Q: What surface of the target, a glutaredoxin family protein, does this antibody cover?
Target: MSEITLTLIGKPGCHLCDDAEAVVATVVKALPEQNIAVEELSIEDDKELFDSYWDQIPVLLINGKVHNYWRIDPERLTTALKELS
Starting antibody: VH: QVQLVQSGAEVKKPGASVKVSCKASGYTSPRYLIHWVRQAPGQGLEWMGTILYGSGKPNYAQKFQGRVSMTRDTSTSTVYMELSSLRYEDTAVYYCAREDGYDYYDSSGSKILAMQYWGQGTLVTVSS VL: QSVLTQPASVSGSPGQSITISCTGTSSDVGRLSYVSWYQQHPGKAPKLMIYEVSKRPSGVSSRFSGSKSGNTASLTISGLQAEDEADYYCFSDADPDYYVFGGGTKLTVL

Here is the predicted structure of the unmutated complex.
């Protein structure tokens, strides 16, 4: 089983970002047999992230590829992660 | 009250280009998405692409890659869709539609992430 | 090839309930979790009726409801009225890479 990296890009005080974090946490917890690493980045900490995503956050990347903008669907995310394992 | 007013009807020859404008009025914020949707006579709705108004970043349906360009002018609150290499099959009504983005400070989640506001449509006729 | 399949037409009598389906392919699993529904009367722009599967924007009658089961989203119109006669479209709006309309359903009120 290869490691899967989820990257959640957001900012402090972002309500949709908090929702996306909760969905990611719930989905990852429901897949305990998969090797999933989650990292969280902020557009406030990186000019390149800001220039790329400021009006799209929250953004979820799966292994560096954009999966979703704004809202994260738990069923779609679960399906995508199962297909990678 | 948000309104989207589109440019007027156009008649073009095959091989030409058309540029349709969509001007927002009323209260607006920088975080919204403009969809472009067309409808050929007697046919269903066809999604063409989007542009993020704030950044100007477009996303095009694969069918239109290479023929469509979406831009915006923040000084006039106007979004443009340009379709090139026109064919008879491009005869349609072209709509712009606005999807509001999330307000960072809105803890209620009250924004509607869907095409809530629509322009009146612009008829483009491709005829020789 | 993302396709959302709707019946071409449905009909009902005033006061009845009808349901319009919107079915994705097996590769579309999950796309329908953010489905929206649009009503279009002849010569008019579409109007948003349902978003995020089941939410109604302000000003849309509670006679309109939405749901999802598996790979099928549904729009239900209760207490059918003459003015409900229109075309109805589902739209997958969870992810910009997957934005697509269903083929549309003509509702006739008899």
């Amino acid at each position: 089983m290869s490691e899967i990296t989820l990257t959640l890009i957001g900012k402090p005080g972002c309500h949709l970002c908090d929702d996306a974090e909760a969905v990611v946490a719930t989905v990852v917890k429901a897949l305990p047999e998969q090797n999933i690493a989650v990292e969280e980045l902020s557009i406030e900490d990186d000019k390149e992230l800001f220039d790329s995503y400021w009006d799209q956050i929250p953004v979820l990347l799966i292994n560096g590829k954009v999966h979703n903008y704004w809202r994260i669907d738990p069923e779609r995310l679960t399906t995508a992660l199962k297909e990678l394992s | 009250q948000v309104q989207l007013v589109q440019s007027g009807a156009e008649v073009k020859k095959p091989g030409a280009s058309v540029k349709v404008s969509c001007k927002a009025s009323g209260y607006t914020s920088p975080r919204y998405l403009i969809h472009w949707v067309r409808q050929a006579p007697g046919q269903g709705l066809e999604w063409m692409g989007t542009i993020l108004y704030g950044s100007g970043k477009p996303n095009y349906a694969q069918k239109f890659q290479g023929r469509v360009s979406m831009t915006r002018d923040t000084s006039t609150s106007t979004v443009y869709m340009e379709l090139s290499s026109l064919r008879y099959e491009d005869t349609a009504v072209y709509y712009c539609a606005r999807e509001d983005g999330y307000d960072y400070y809105d803890s209620s989640g009250s924004k509607i992430l869907a095409m809530q506001y629509w322009g009146q449509g612009t008829l483009v006729t491709v005829s020789s | 090839q993302s396709v959302l399949t709707q019946p071409a037409s449905v009909s009902g009598s005033p006061g009845q309930s009808i349901t319009i389906s919107c079915t994705g392919t097996s590769s579309d699993v999950g796309r329908l979790s953010y489905v929206s529904w649009y009503q279009q009367h002849p010569g008019k722009a579409p109007k948003l009726m349902i978003y995020e599967v089941s939410k109604r924007p302000s000003g849309v009658s509670s006679r309109f409801s939405g749901s999802k089961s598996g790979n099928t989203a549904s729009l239900t119109i209760s207490g059918l009225q003459a003015e409900d006669e229109a075309d109805y479209y589902c739209f997958s709006d969870a992810d910009p890479d997957y934005y697509v309309f269903g083929g549309g359903t003509k509702l006739t009120v008899l």

A: The heavy chain covers the loop from Trp54 to Ile57 and reaches Leu16 and Trp70. The light chain lies along Asn68 to Arg76, a stretch rich in charges. Antibody residues carry H: or L:, target residues have no prefix, and numbering is sequential along each chain. All structures and binding outcomes here come from computed models of the interface, not from measurement.

Q: What does H:serine 55 to asparagine do?

A: This CDR-H2 serine hydrogen-bonds to Asp55 through both backbone and side chain. The swap is predicted to impair binding. No reliable pose emerges, but the longer amide may not fit the serine's bonding geometry.

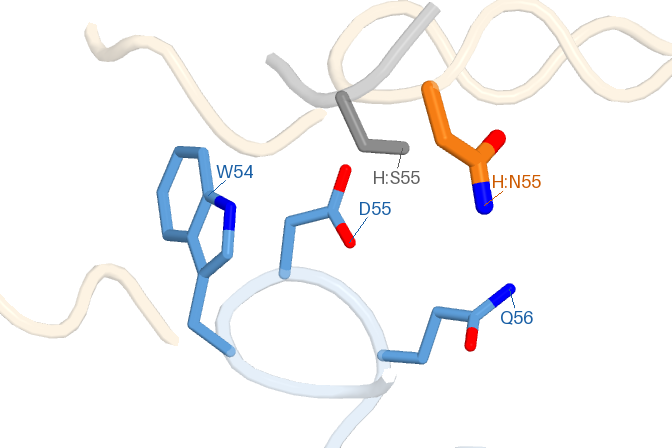
H:serine 55 to asparagine beside Trp54, Asp55 and Gln56, with the old side chain gray, the new one orange and target residues blue. The close-ups each come from a single predicted structure, whose polar contacts are dashed; the text follows the consensus of the predictions, so the two can differ.

Q: And H:serine 55 to lysine?

A: Trading the same hydroxyl for a positive charge is expected to reduce affinity. The pose is uncertain; a long, flexible lysine probably cannot reproduce the close bond to Asp55, despite their opposite charges.

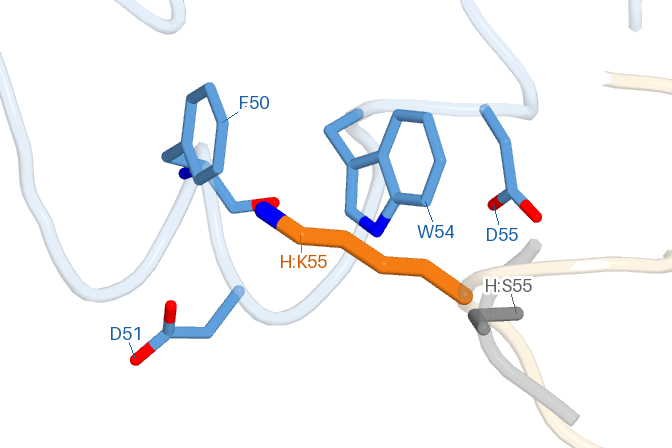
H:serine 55 to lysine, overlaid on the earlier pose near Trp54 and Asp55.

Q: What about H:leucine 52 to valine with H:serine 107 to tyrosine?

A: The leucine rests against Gln56 and Trp70, while the serine grazes His15. Together the swaps are predicted to be very damaging. With no dependable pose, lost reach at valine and crowding by tyrosine both remain possible causes.

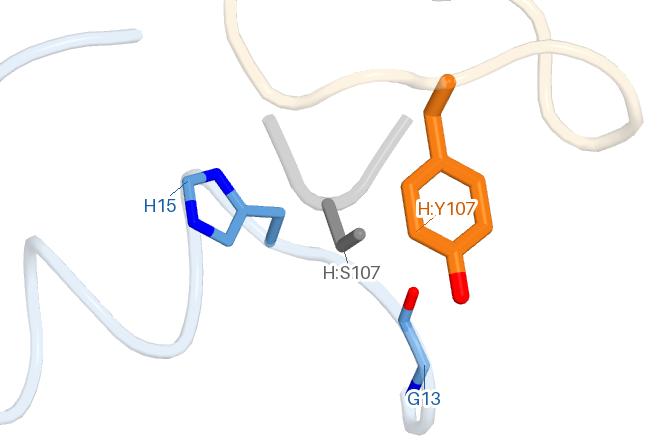
H:serine 107 to tyrosine, overlaid on the earlier pose near Gly13 and His15.

Q: How does L:glutamate 52 to tryptophan fare?

A: The glutamate, in CDR-L2, lies against Arg71 and forms a salt bridge with it. Its replacement is predicted to impair binding. The placement is unresolved, but a neutral ring cannot keep that charge pairing, which likely matters.

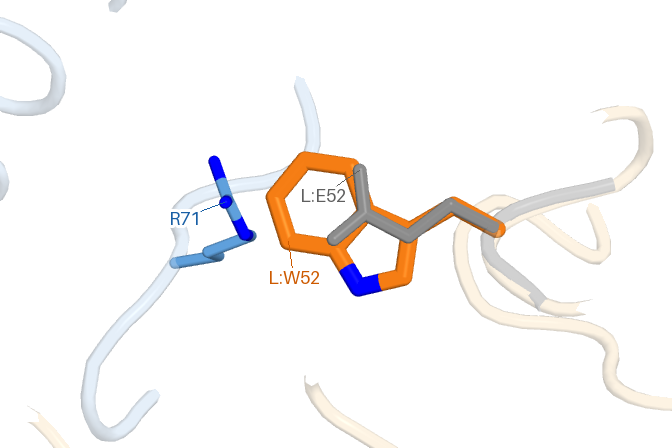
L:glutamate 52 to tryptophan, overlaid on the earlier pose beside Arg71.

Q: Take L:tyrosine 34 to serine with L:tyrosine 98 to glutamine.

A: L:Tyr34 contacts Arg71 and Asp73, and L:Tyr98 leans on Arg76. This variant is expected to reduce affinity. It has no trustworthy pose. Aromatic rings offer arginines broad surfaces, so either loss could be responsible.

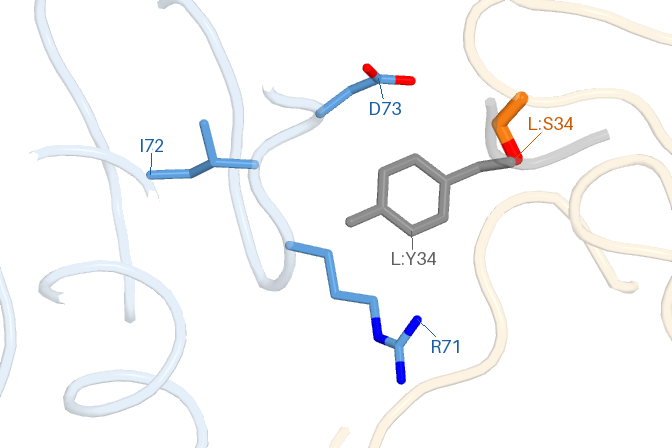
L:tyrosine 34 to serine near Arg71, Ile72 and Asp73.

Q: What happens with H:glycine 54 to isoleucine?

A: The glycine only brushes Trp54 and Asp55. Isoleucine is predicted to impair binding severely. The models settle on no pose; a branched side chain may crowd the target or distort the loop carrying H:Ser55.

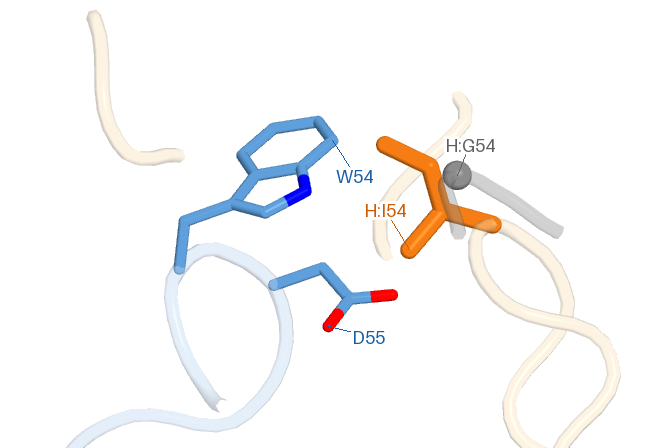
H:glycine 54 to isoleucine beside Trp54 and Asp55.

Q: And H:arginine 31 to tyrosine?

A: This CDR-H1 arginine lies against Asp55. The swap is predicted to be tolerated, with little change, and the starting antibody remains the best design so far. Tyrosine touches both Trp54 and Asp55, and the pose shifts: H:Glu99 gains a salt bridge to Arg71, while CDR-H3 loses contact with Leu16 and Ile57. Gains and losses seem to cancel.

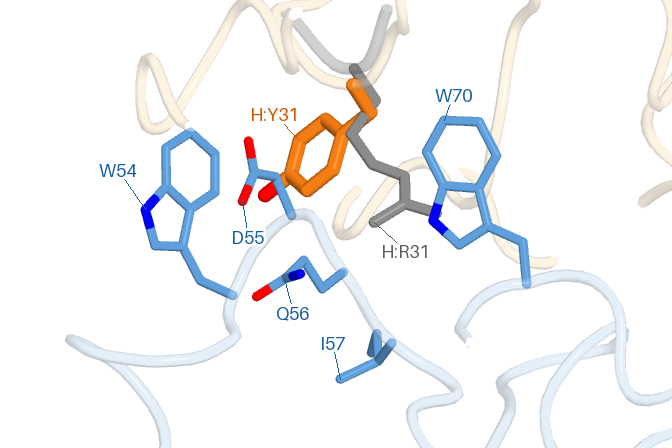
H:arginine 31 to tyrosine near Trp54, Asp55 and Gln56.

Q: What about L:serine 33 to arginine?

A: The serine, in CDR-L1, sits against Asp73 and hydrogen-bonds to it. Arginine is expected to reduce affinity. No clear pose results, though it may simply be too long to replace a short hydroxyl contact.

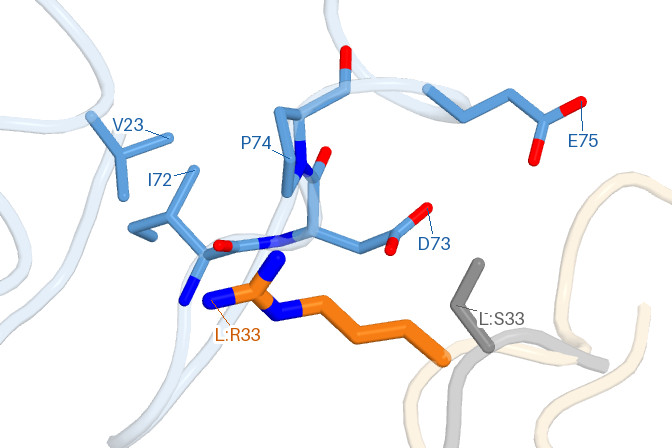
L:serine 33 to arginine, overlaid on the earlier pose near Asp73, Pro74 and Glu75.

Q: How does H:tyrosine 102 to isoleucine compare?

A: This CDR-H3 tyrosine contacts Leu16. The swap is predicted to leave binding about the same and is not kept. Isoleucine just grazes Leu16 and Ile57, and CDR-L3 loses some contact with Asn68 and Arg76. The contacts do not explain why this costs so little.

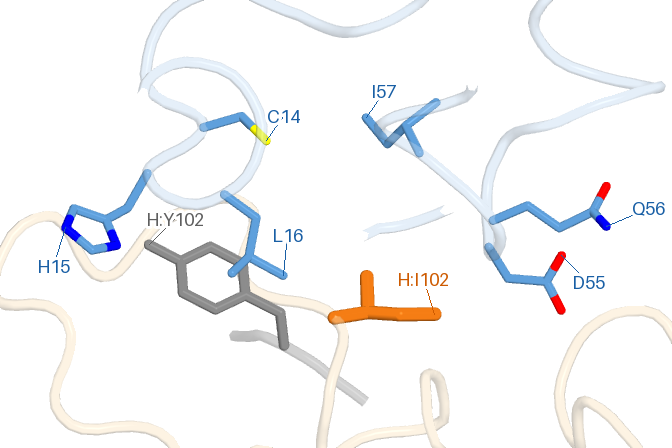
H:tyrosine 102 to isoleucine near Leu16 and Ile57.

Q: What does H:serine 55 to valine do?

A: It removes the hydroxyl bonded to Asp55 and is predicted to be very damaging. The pose is uncertain, but valine is branched and its side chain cannot hydrogen-bond. Together with asparagine and lysine, this suggests the site needs both small size and polarity.

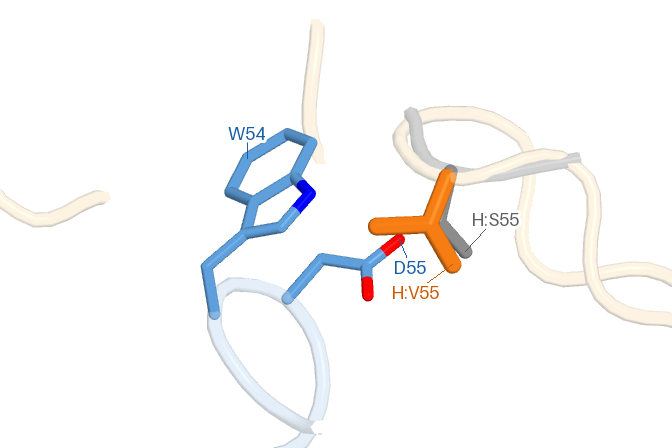
H:serine 55 to valine, overlaid on the earlier pose beside Trp54 and Asp55.

Q: And H:leucine 113 to phenylalanine?

A: The leucine, in CDR-H3, rests on Trp70 and Arg71. Phenylalanine is predicted to improve binding greatly, making this the best design so far. The ring keeps those contacts and reaches Leu16, while L:Asp93 gains a backbone hydrogen bond to Arg71. A larger, flat side chain probably fills this hydrophobic patch more completely.

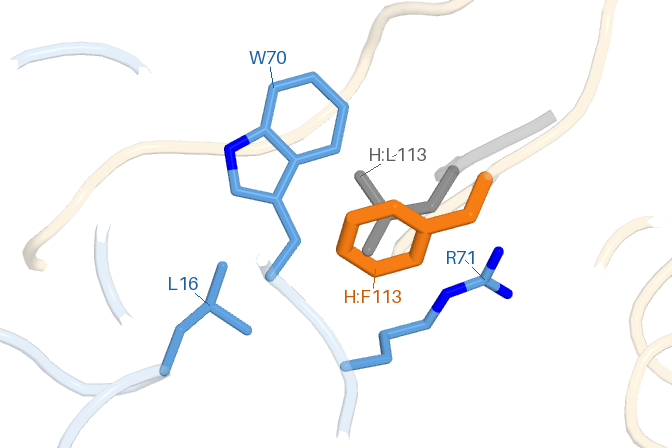
H:leucine 113 to phenylalanine among Leu16, Trp70 and Arg71.

Q: With H:Phe113 in place, what about L:aspartate 95 to asparagine?

A: This CDR-L3 aspartate forms a salt bridge with Arg76. The swap is expected to enhance affinity substantially and is carried forward. Asparagine hydrogen-bonds to Asn68 and the backbone of Tyr69, and nestles against Tyr69, while its own backbone bonds to Asn68 and Arg76. L:Asp28 now pairs with Arg76, although the L:Asp93 bond is lost. Unlike a carboxylate, the amide can donate hydrogen bonds, which likely suits this strand.

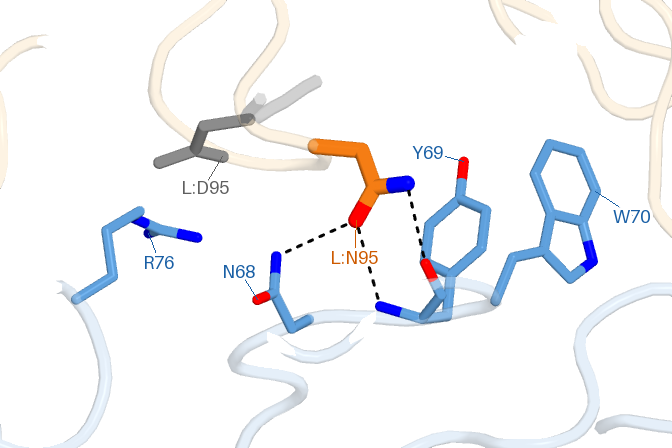
L:aspartate 95 to asparagine near Asn68, Tyr69 and Arg76.

Q: Now take L:arginine 31 to leucine with L:alanine 94 to glutamate.

A: In the best design so far, the arginine skims Thr79 and the alanine touches Arg76. The pair is predicted to impair binding sharply. Leucine finds no stable partner. Glutamate forms a salt bridge with Arg76, but L:Asp28 loses its links to Arg76 and Glu83, and CDR-H3 contacts rearrange around His15. The new bridge may merely displace an existing one, though neither swap is isolated.

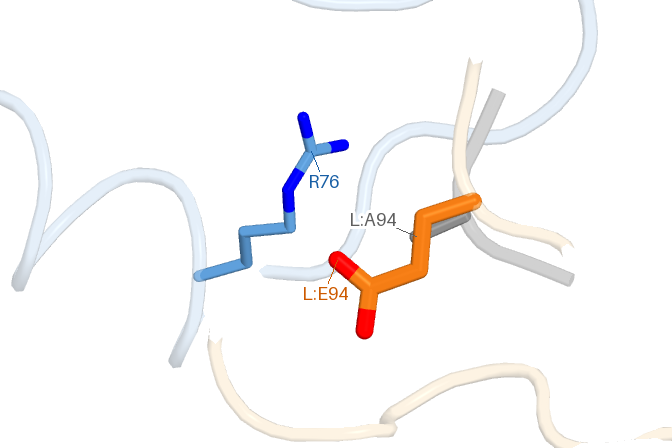
L:alanine 94 to glutamate beside Arg76.

Q: What does L:serine 33 to arginine do in this background?

A: The serine still hydrogen-bonds to Asp73. Here the swap is predicted to be highly damaging. Arginine lies against Asp73 and Pro74 with neither that bond nor a salt bridge, and L:Asp28 loses its hold on Arg76 and Glu83. Again, length seems to outweigh complementary charge.

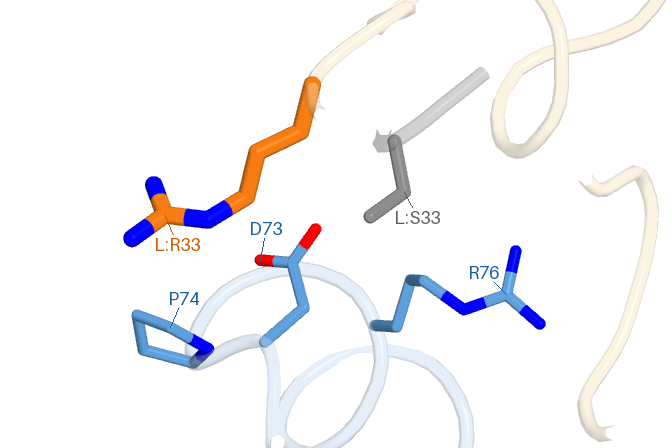
L:serine 33 to arginine near Asp73, Pro74 and Arg76.

Q: How about H:proline 30 to leucine with H:leucine 52 to tyrosine?

A: The proline now contacts Trp54, and H:Leu52 meets Asp55, Gln56 and Trp70. The variant is expected to reduce affinity greatly. H:Leu30 hardly reaches Trp54. Tyrosine keeps the same partners, but L:Asn95 exchanges backbone bonds at Asn68 and Tyr69 for one at His67. Either extra bulk or the loss of proline's rigidity might nudge the antibody out of position.

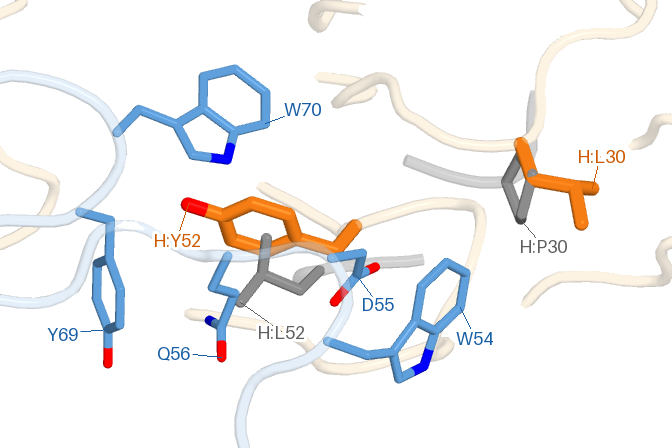
H:proline 30 to leucine and H:leucine 52 to tyrosine near Trp54, Gln56 and Trp70.

Q: And H:leucine 33 to glutamate with L:arginine 31 to leucine?

A: H:Leu33, in CDR-H1, rests on Trp70, and the arginine lightly touches Thr79. This combination is predicted to be advantageous and is kept. Glutamate retains the Trp70 contact and adds packing and a hydrogen bond with Tyr69. L:Leu31 again has no lasting contact, but L:Val29 settles against Glu75 and Thr79, and L:Asp93 bonds to Arg71 as the L:Asp28 links disappear. The Tyr69 bond plausibly helps, but the credit cannot be divided between the swaps.

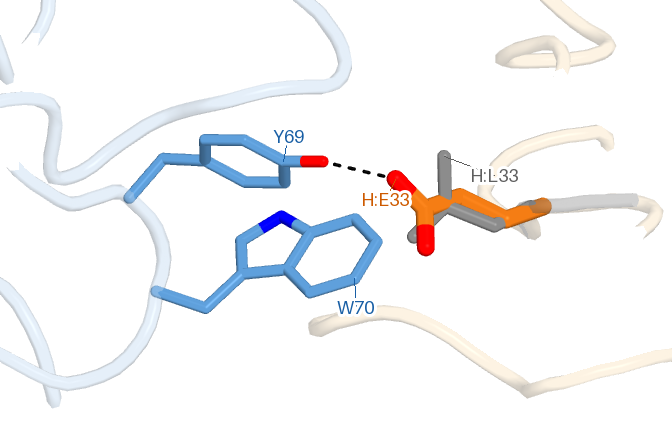
H:leucine 33 to glutamate beside Tyr69 and Trp70.

Q: Which design is best overall?

A: The one combining H:Phe113, L:Asn95, H:Glu33 and L:Leu31. It is predicted to improve binding greatly over the start, with a confidently modelled interface.
Final antibody: VH: QVQLVQSGAEVKKPGASVKVSCKASGYTSPRYEIHWVRQAPGQGLEWMGTILYGSGKPNYAQKFQGRVSMTRDTSTSTVYMELSSLRYEDTAVYYCAREDGYDYYDSSGSKIFAMQYWGQGTLVTVSS VL: QSVLTQPASVSGSPGQSITISCTGTSSDVGLLSYVSWYQQHPGKAPKLMIYEVSKRPSGVSSRFSGSKSGNTASLTISGLQAEDEADYYCFSDANPDYYVFGGGTKLTVL

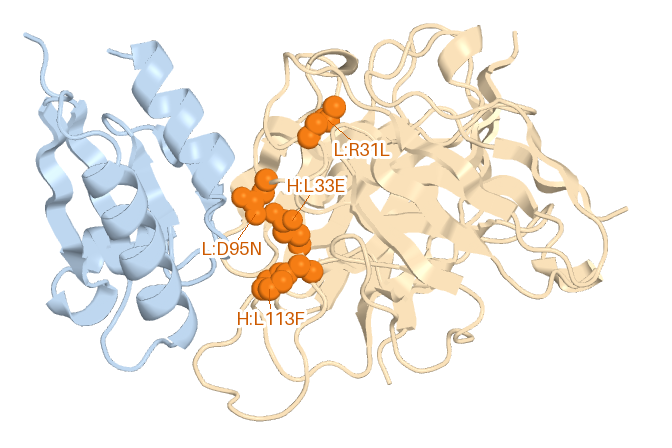
The final complex, with the target pale blue, the antibody pale orange and side chains that differ from the start as orange spheres.

Q: What does this target want from a binder?

A: The predictions favor an aromatic ring at H:113 spanning Leu16, Trp70 and Arg71, and a neutral amide at L:95 bonding to Asn68 and Tyr69. They favor small hydroxyls at H:55 and L:33, facing Asp55 and Asp73, with glycine at H:54 and an acid at L:52 for Arg71. Evidence from paired swaps is less certain, but supports glutamate at H:33, proline at H:30, leucine at H:52 and tyrosines at L:34 and L:98. H:31 and H:102 appear more forgiving.

The models argue against bulk at H:54 and H:55, and against replacing those serines with long basic side chains just because an aspartate is near. On this surface, close fit and well-placed hydrogen bonds seem to count for more than added charge pairs.